# Fitting a minibinder to a PadR-family regulator

The target is Transcription regulator PadR N-terminal domain-containing protein: MATDRRASWLKGVLDLLVLSCLTEGESYGYAIAHTLDAAGLGHIKGGTLYPVLNRLEEAGLVRAEFRAAERGPGRRYYRLTDEGRATLRHQSAQWETFQDSVRRVLTTPGGER

The starting binder has 71 residues: SPEEERLLRLAERLLAEGLRMVEAGAPIDAIFDLLQEAMAKSPVKPNPLREELFSEVFDLIEDYYERKRAQ

Folding the sequences together gives this model.
Amino acid sequence: MATDRRASWLKGVLDLLVLSCLTEGESYGYAIAHTLDAAGLGHIKGGTLYPVLNRLEEAGLVRAEFRAAERGPGRRYYRLTDEGRATLRHQSAQWETFQDSVRRVLTTPGGER
Amino acid sequence: SPEEERLLRLAERLLAEGLRMVEAGAPIDAIFDLLQEAMAKSPVKPNPLREELFSEVFDLIEDYYERKRAQ
């Protein structure tokens, strides 16, 4: 059993990262997972990613459309709603403040804890 | 409860369908997109049990898919 902390840390921010993947246009689940993996966040399992997408859709932050393909499989495309864009902006700012606080603690000499 | 039994039966049906699609050689992303569409059309309201069950269904299908590819 791996002790990779990355999966634990992602739990708190994955919704935000998924919204961020949609800022430049619509996308689909596999492409989102690939983007996150390419960014160094590791393989995101379908059982982790797809419930996030479902939750965001149910909250009205994304909208989905299934598009059949002429060849090959159809795809479920996601795009940000206006509420999703507003949420992304707000939560990104909150995350940056949190990030700065964590960084300060981690870079403090002496290791007080 | 009747709602929980309905969710369990739906989860079992989706798992069986997903595994059949793996056996038929469907790409994993196509399987997940179709299952997500089926979940979106479900009359069952969002709740923590629904999310937990569907997360497990997706993981089981993906685990099977990876095992089959490794052979």
């Amino acid at each position: 059993m791996a002790t990779d902390r990355r999966a634990s840390w992602l739990k708190g921010v994955l919704d935000l990262l998924v919204l961020s993947c949609l800022t430049e246009g619509e996308s689909y689940g596999y492409a989102i997972a690939h983007t996150l993996d390419a960014a160094g966040l590791g393989h995101i399992k379908g059982g982790t990613l797809y419930p996030v997408l479902n939750r965001l859709e149910e909250a009205g932050l994304v909208r989905a459309e299934f598009r059949a393909a002429e060849r090959g499989p159809g795809r479920r495309y996601y795009r940000l709603t206006d509420e999703g864009r507003a949420t992304l902006r707000h939560q990104s700012a909150q995350w940056e403040t949190f990030q700065d606080s964590v960084r300060r603690v981690l870079t403090t000499p002496g290791g007080e804890r | 409860s009747p709602e929980e039994e309905r969710l369990l039966r739906l989860a079992e049906r989706l798992l069986a369908e997903g595994l059949r699609m793996v056996e038929a050689g469907a790409p994993i992303d196509a399987i997940f997109d179709l299952l997500q569409e089926a979940m979106a059309k479900s009359p069952v309201k969002p709740n923590p049990l629904r999310e937990e069950l569907f997360s497990e269904v997706f993981d089981l299908i993906e685990d099977y898919y990876e095992r089959k590819r490794a052979q």

The site spans the target's helical residues Y30, G46, G47, Y50, P51, N54, R55 and E58, strand residues F66, R75, R76 and Y78, and nearby loops. The binder faces it with helices 2 and 3 and the loop between them.

Every structure and binding outcome here comes from prediction, with nothing measured. Each mutant is compared with the reference, the best design so far. From here on, residues belong to the binder unless marked as the target's.

## 1. F54→I

Problem: What does swapping a ring for a branched side chain do in helix 3?

Solution: The mutant is predicted to bind more tightly and becomes the reference. Neither residue touches the target consistently, and S55 stops packing against target G47, so the contacts leave the gain unexplained.

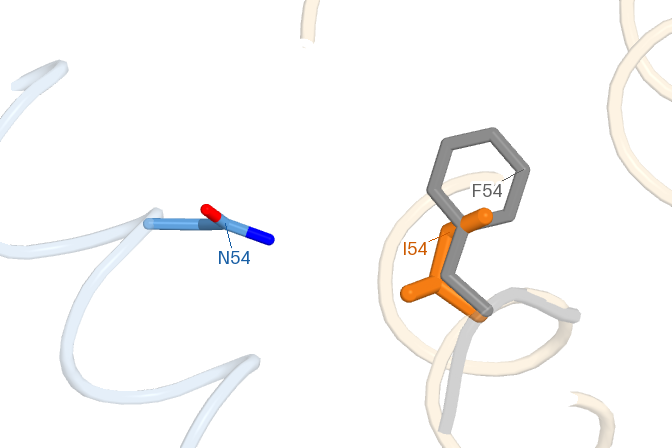
F54→I near target N54, with the old side chain gray, the new one orange and target residues blue. Each close-up shows one of several predicted models, with close polar atoms joined by dashes; a bond that most other predictions lack is treated as absent in the text.

## 2. Q36→M

Problem: How does methionine compare with glutamine in helix 2?

Solution: The modelled interaction gets stronger, and M36 is kept. Q36 packs against target Y50 and hydrogen-bonds to its backbone. Methionine gives up that bond but rests against target Y50 and N54, while D33 gains a hydrogen bond to target Y50. A flexible, nonpolar chain seems to suit the aromatic neighbor.

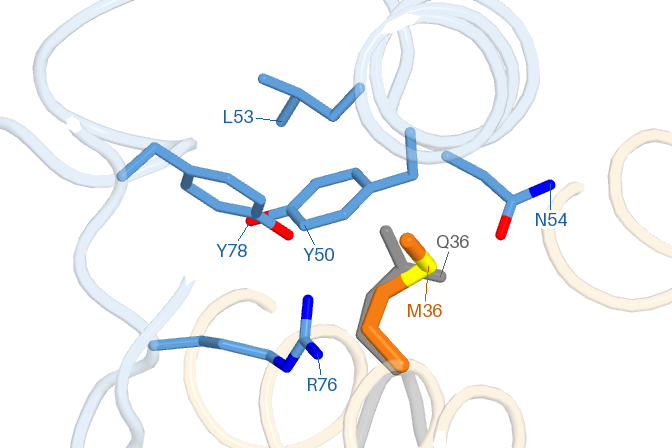
Q36→M among target Y50, N54 and R76.

## 3. E51→L

Problem: What happens when this helix 3 glutamate becomes leucine?

Solution: Predicted binding is about the same, so the reference stays. E51 touches target P51 and forms a salt bridge with target R55. Leucine lies against target P51, N54 and R55, perhaps making up in packing what it loses in charge.

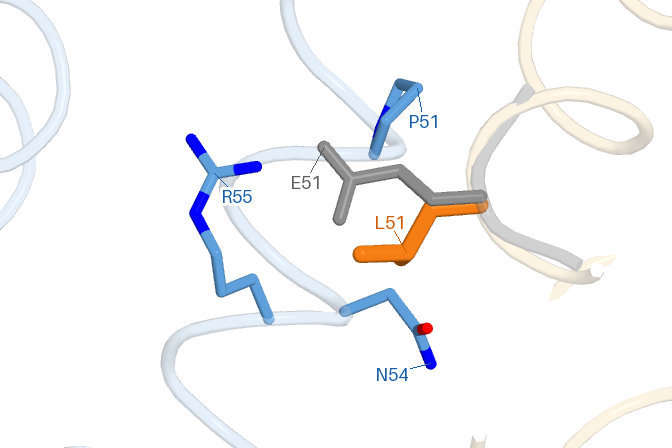
E51→L beside target P51, N54 and R55.

## 4. I54→S

Problem: How does a small polar residue fare at this helix 3 position?

Solution: The mutant is predicted to bind more weakly. Isoleucine grazes target P51 and N54, serine grazes only the proline, and D33 loses its hydrogen bond to target Y50. With phenylalanine also trailing isoleucine, a medium-sized hydrophobic residue may fit best.

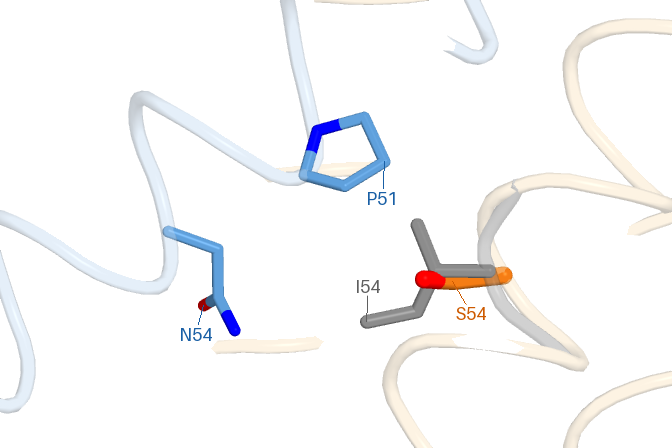
I54→S near target P51 and N54.

## 5. M39→E

Problem: What does a negative charge do here in helix 2?

Solution: The modelled interaction gets much weaker. M39 has no lasting target contact in the reference, but glutamate lands near target E58, where repulsion is likely. D59 gains a hydrogen bond to the backbone of target G47, while E37 leaves target F66.

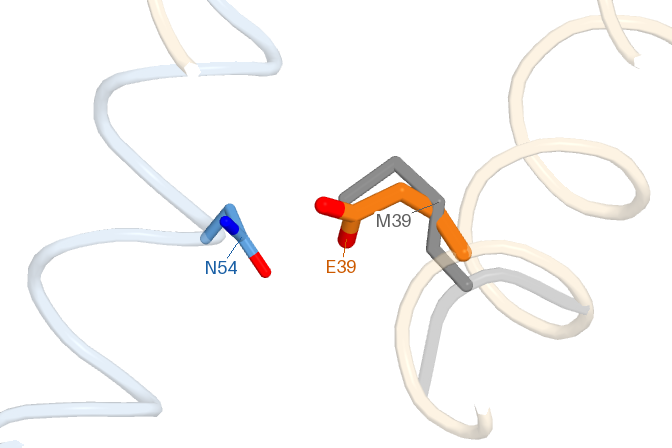
M39→E near target N54.

## 6. F58→Y

Problem: Does adding a hydroxyl to this helix 3 ring matter?

Solution: Predicted binding hardly changes, and F58 stays. Either ring sits against target G46 and Y50, and the hydroxyl finds no new partner.

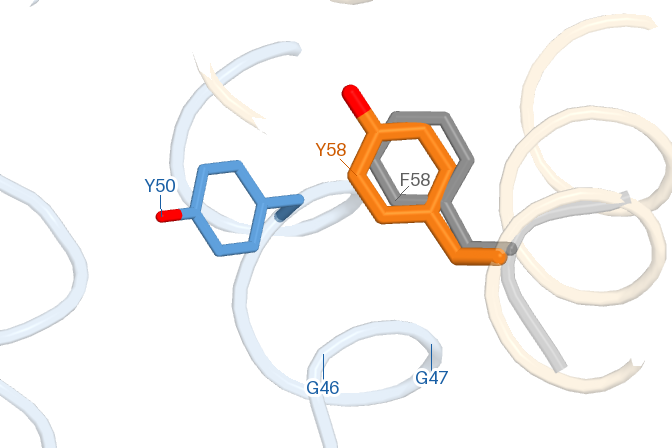
F58→Y beside target G46, G47 and Y50.

## 7. E62→L

Problem: What follows from placing leucine later in helix 3?

Solution: The mutant is predicted to bind far more weakly. E62 hydrogen-bonds to the backbone of target G46, which leucine's side chain cannot do. The mutant has no reliable binding position, suggesting that this bond helps seat the binder.

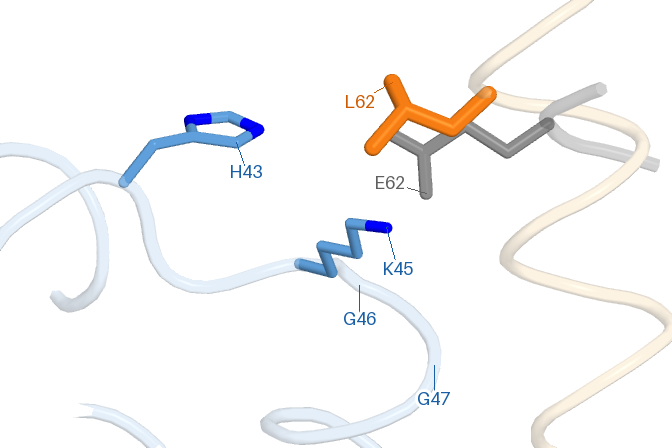
E62→L near target H43, K45, G46 and G47.

## 8. D33→Y

Problem: How does tyrosine compare with aspartate in helix 2?

Solution: Modelled binding weakens sharply. D33 hydrogen-bonds to target Y50 and the backbone of target R76, and nestles against target R75 and R76. The tyrosine mutant cannot be placed with confidence. A bulky, neutral ring probably fits poorly in this positively charged spot.

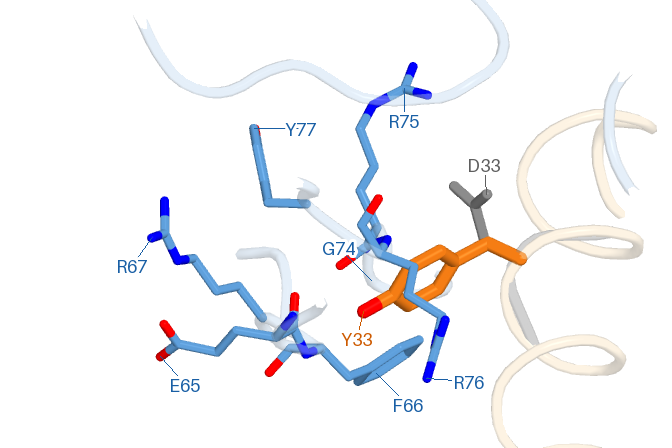
D33→Y laid onto the reference pose, near target F66, R75 and R76.

## 9. A30→P

Problem: What does proline do early in helix 2?

Solution: The predicted interaction gets far weaker. Alanine touches target P73; proline also reaches target R75, and the binder shifts. D29 gains contacts with target Y28, G29 and Y30, but D33 loses its bond to target Y50 and its packing on target R75, and L34 leaves target F66. Proline's rigid ring may force this rearrangement.

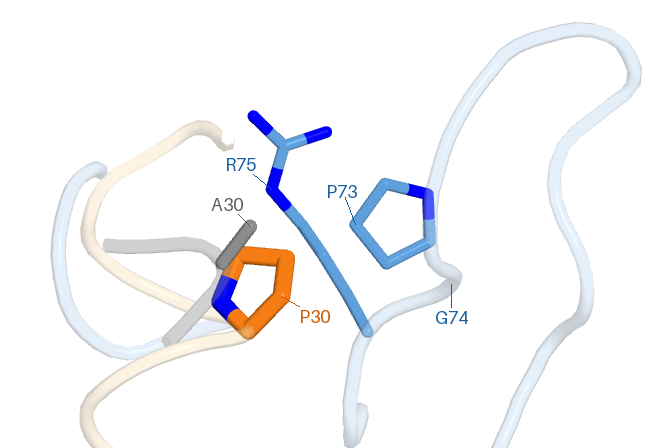
A30→P beside target P73, G74 and R75.

## 10. E62→V

Problem: How does compact valine fare at this helix 3 position?

Solution: This mutant is expected to bind much more weakly, and its placement is uncertain. Like leucine, valine offers no side-chain hydrogen bond to the backbone of target G46, so lost polar chemistry is a plausible shared cause.

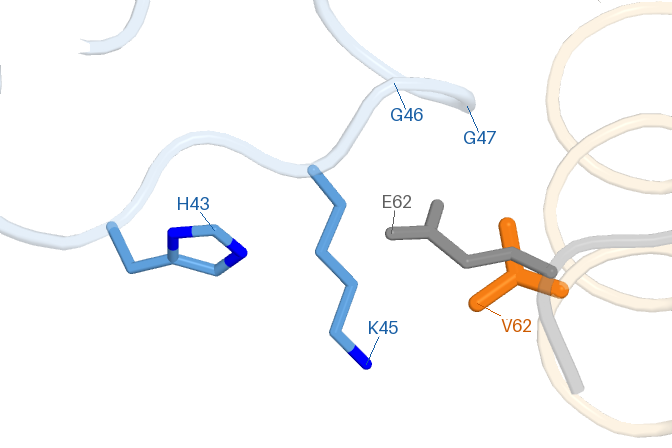
E62→V near target H43, K45, G46 and G47.

## 11. D33→K

Problem: What does reversing this charge in helix 2 do?

Solution: Predicted binding gets far weaker, with no dependable pose. Lysine cannot accept aspartate's hydrogen bonds and would bring positive charge toward target R75 and R76. Taken with the tyrosine result, this suggests a need for a short, acidic acceptor.

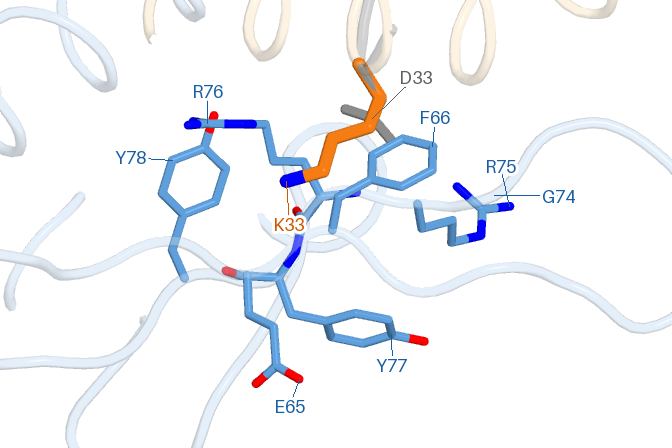
D33→K laid onto the reference pose, near target R75, R76 and Y78.

## 12. L34→Y

Problem: What happens when this helix 2 leucine becomes aromatic?

Solution: The modelled interaction holds about level, and L34 stays. Leucine leans on target F66, whereas tyrosine finds no consistent partner. Meanwhile, D33 trades packing against target R75 for a salt bridge with it, which may compensate.

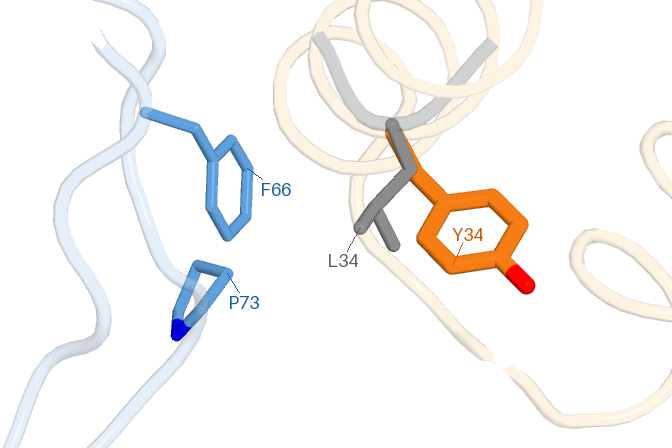
L34→Y near target F66 and P73.

## 13. P46→D

Problem: How does aspartate fare in the loop between helices 2 and 3?

Solution: The mutant is predicted to bind more tightly and becomes the reference. Proline packs against target E58; aspartate makes a backbone hydrogen bond to it, despite bringing like charges close. Proline lacks a backbone NH, so supplying one may outweigh the repulsion. R50 also gains a hydrogen bond to target N54 and I54 meets target Y50, while E51 leaves target P51.

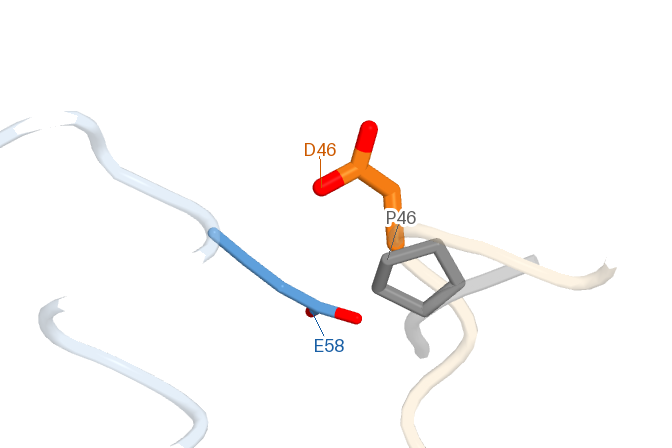
P46→D beside target E58.

## 14. F32→I

Problem: What does trading this helix 2 ring for isoleucine do?

Solution: The modelled interaction gets weaker. F32 covers target G46 and Y50, while isoleucine touches target Y30 and Y50. The loss comes despite M36 reaching target R76 and D59 bonding to the backbone of target G47. A flat ring probably covers the glycine's exposed backbone better.

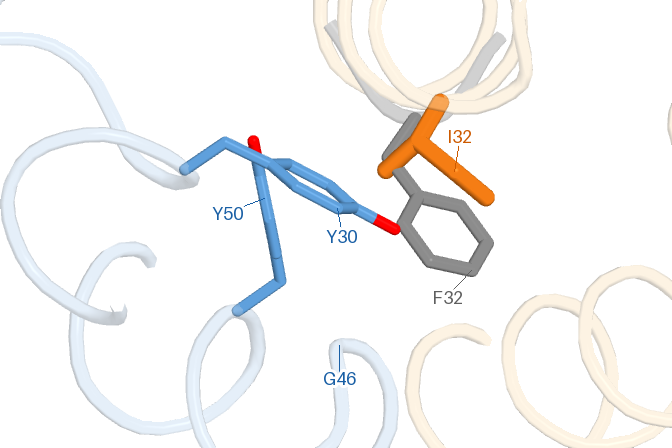
F32→I among target Y30, G46 and Y50.

## 15. R50→K

Problem: How do these two basic residues compare in helix 3?

Solution: Predicted binding is essentially unchanged, so R50 stays. Lysine keeps the salt bridge with target E58 but drops the hydrogen bond to target N54, and binder K45 now touches target E58. The charge may be what matters most.

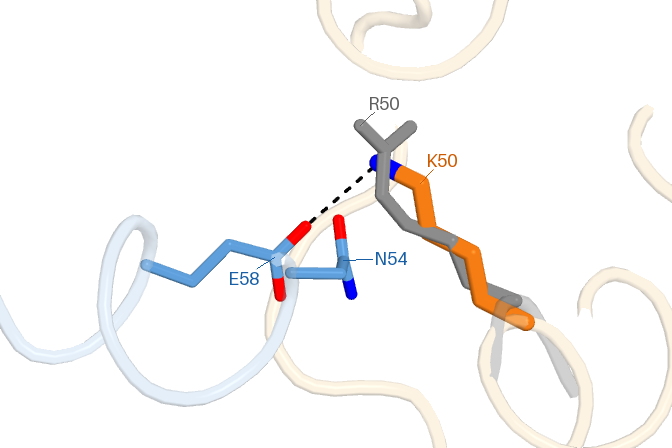
R50→K beside target N54 and E58.

## 16. A30→M

Problem: What does a longer side chain do early in helix 2?

Solution: Modelled binding stays about the same, and A30 remains. Methionine keeps alanine's contact with target P73 and adds target R75. Proline touches these too, so its penalty probably reflects shape or backbone constraints more than size.

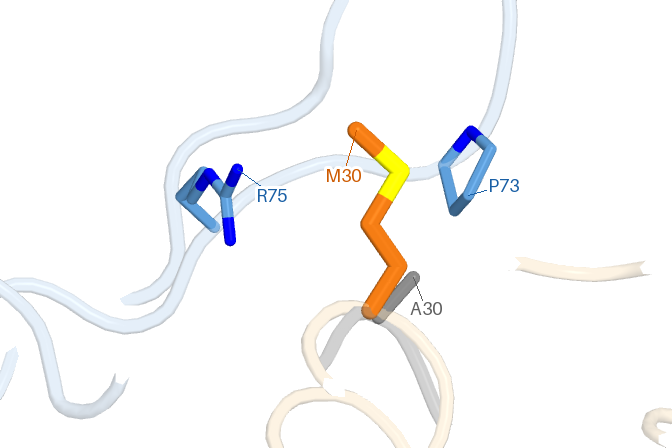
A30→M beside target P73 and R75.

## 17. N47→V

Problem: What does valine do in the connecting loop?

Solution: The mutant is predicted to bind more weakly. Neither residue keeps in touch with the target, so the effect is probably indirect, through loop shape. D46 loses its backbone bond to target E58, I54 leaves target Y50, and M36 reaches target R76. E51's packing moves from target R55 to target P51.

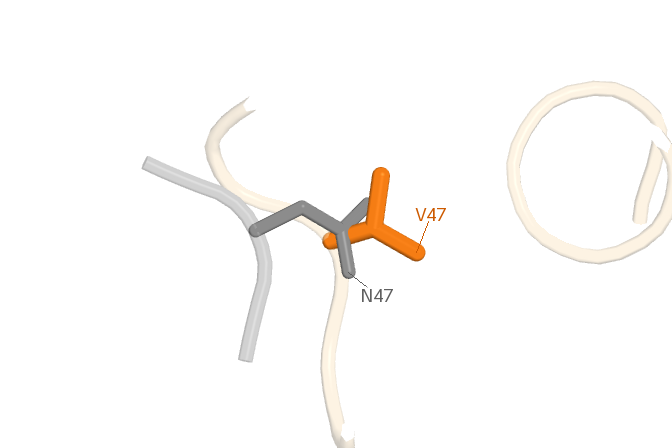
N47→V, with no target residue close enough to be drawn.

## What this target wants

The best design carries Q36→M/P46→D/F54→I. It is predicted to bind far more tightly than the start, with a confidently modelled interface.

Its sequence is: SPEEERLLRLAERLLAEGLRMVEAGAPIDAIFDLLMEAMAKSPVKDNPLREELISEVFDLIEDYYERKRAQ

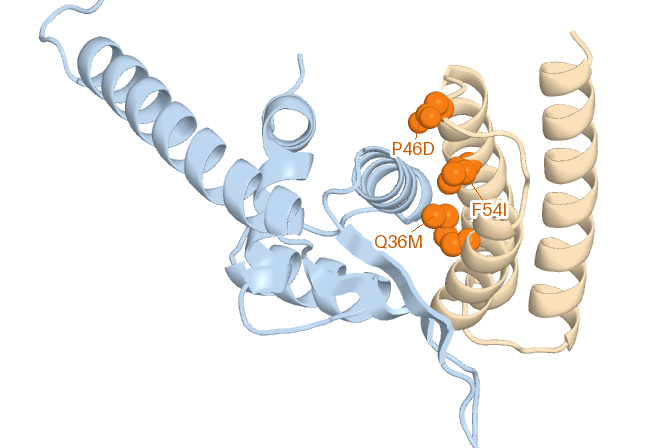
The final complex, with the target pale blue, the binder pale orange and side chains that differ from the start as orange spheres.

The predictions favor two acidic anchors: D33 against target Y50, R75 and R76, and E62 at the backbone of target G46. Around target Y50 they favor hydrophobic packing, with phenylalanine at 32, either phenylalanine or tyrosine at 58, methionine at 36 and isoleucine at 54. Near target E58, they prefer aspartate over proline at 46 and accept arginine or lysine at 50. Positions 34 and 51 tolerate the alternatives tried.

The replacements to avoid, by prediction, are tyrosine or lysine at 33, leucine or valine at 62, proline at 30 and glutamate at 39. Isoleucine at 32, valine at 47 and serine at 54 carry smaller but clear penalties.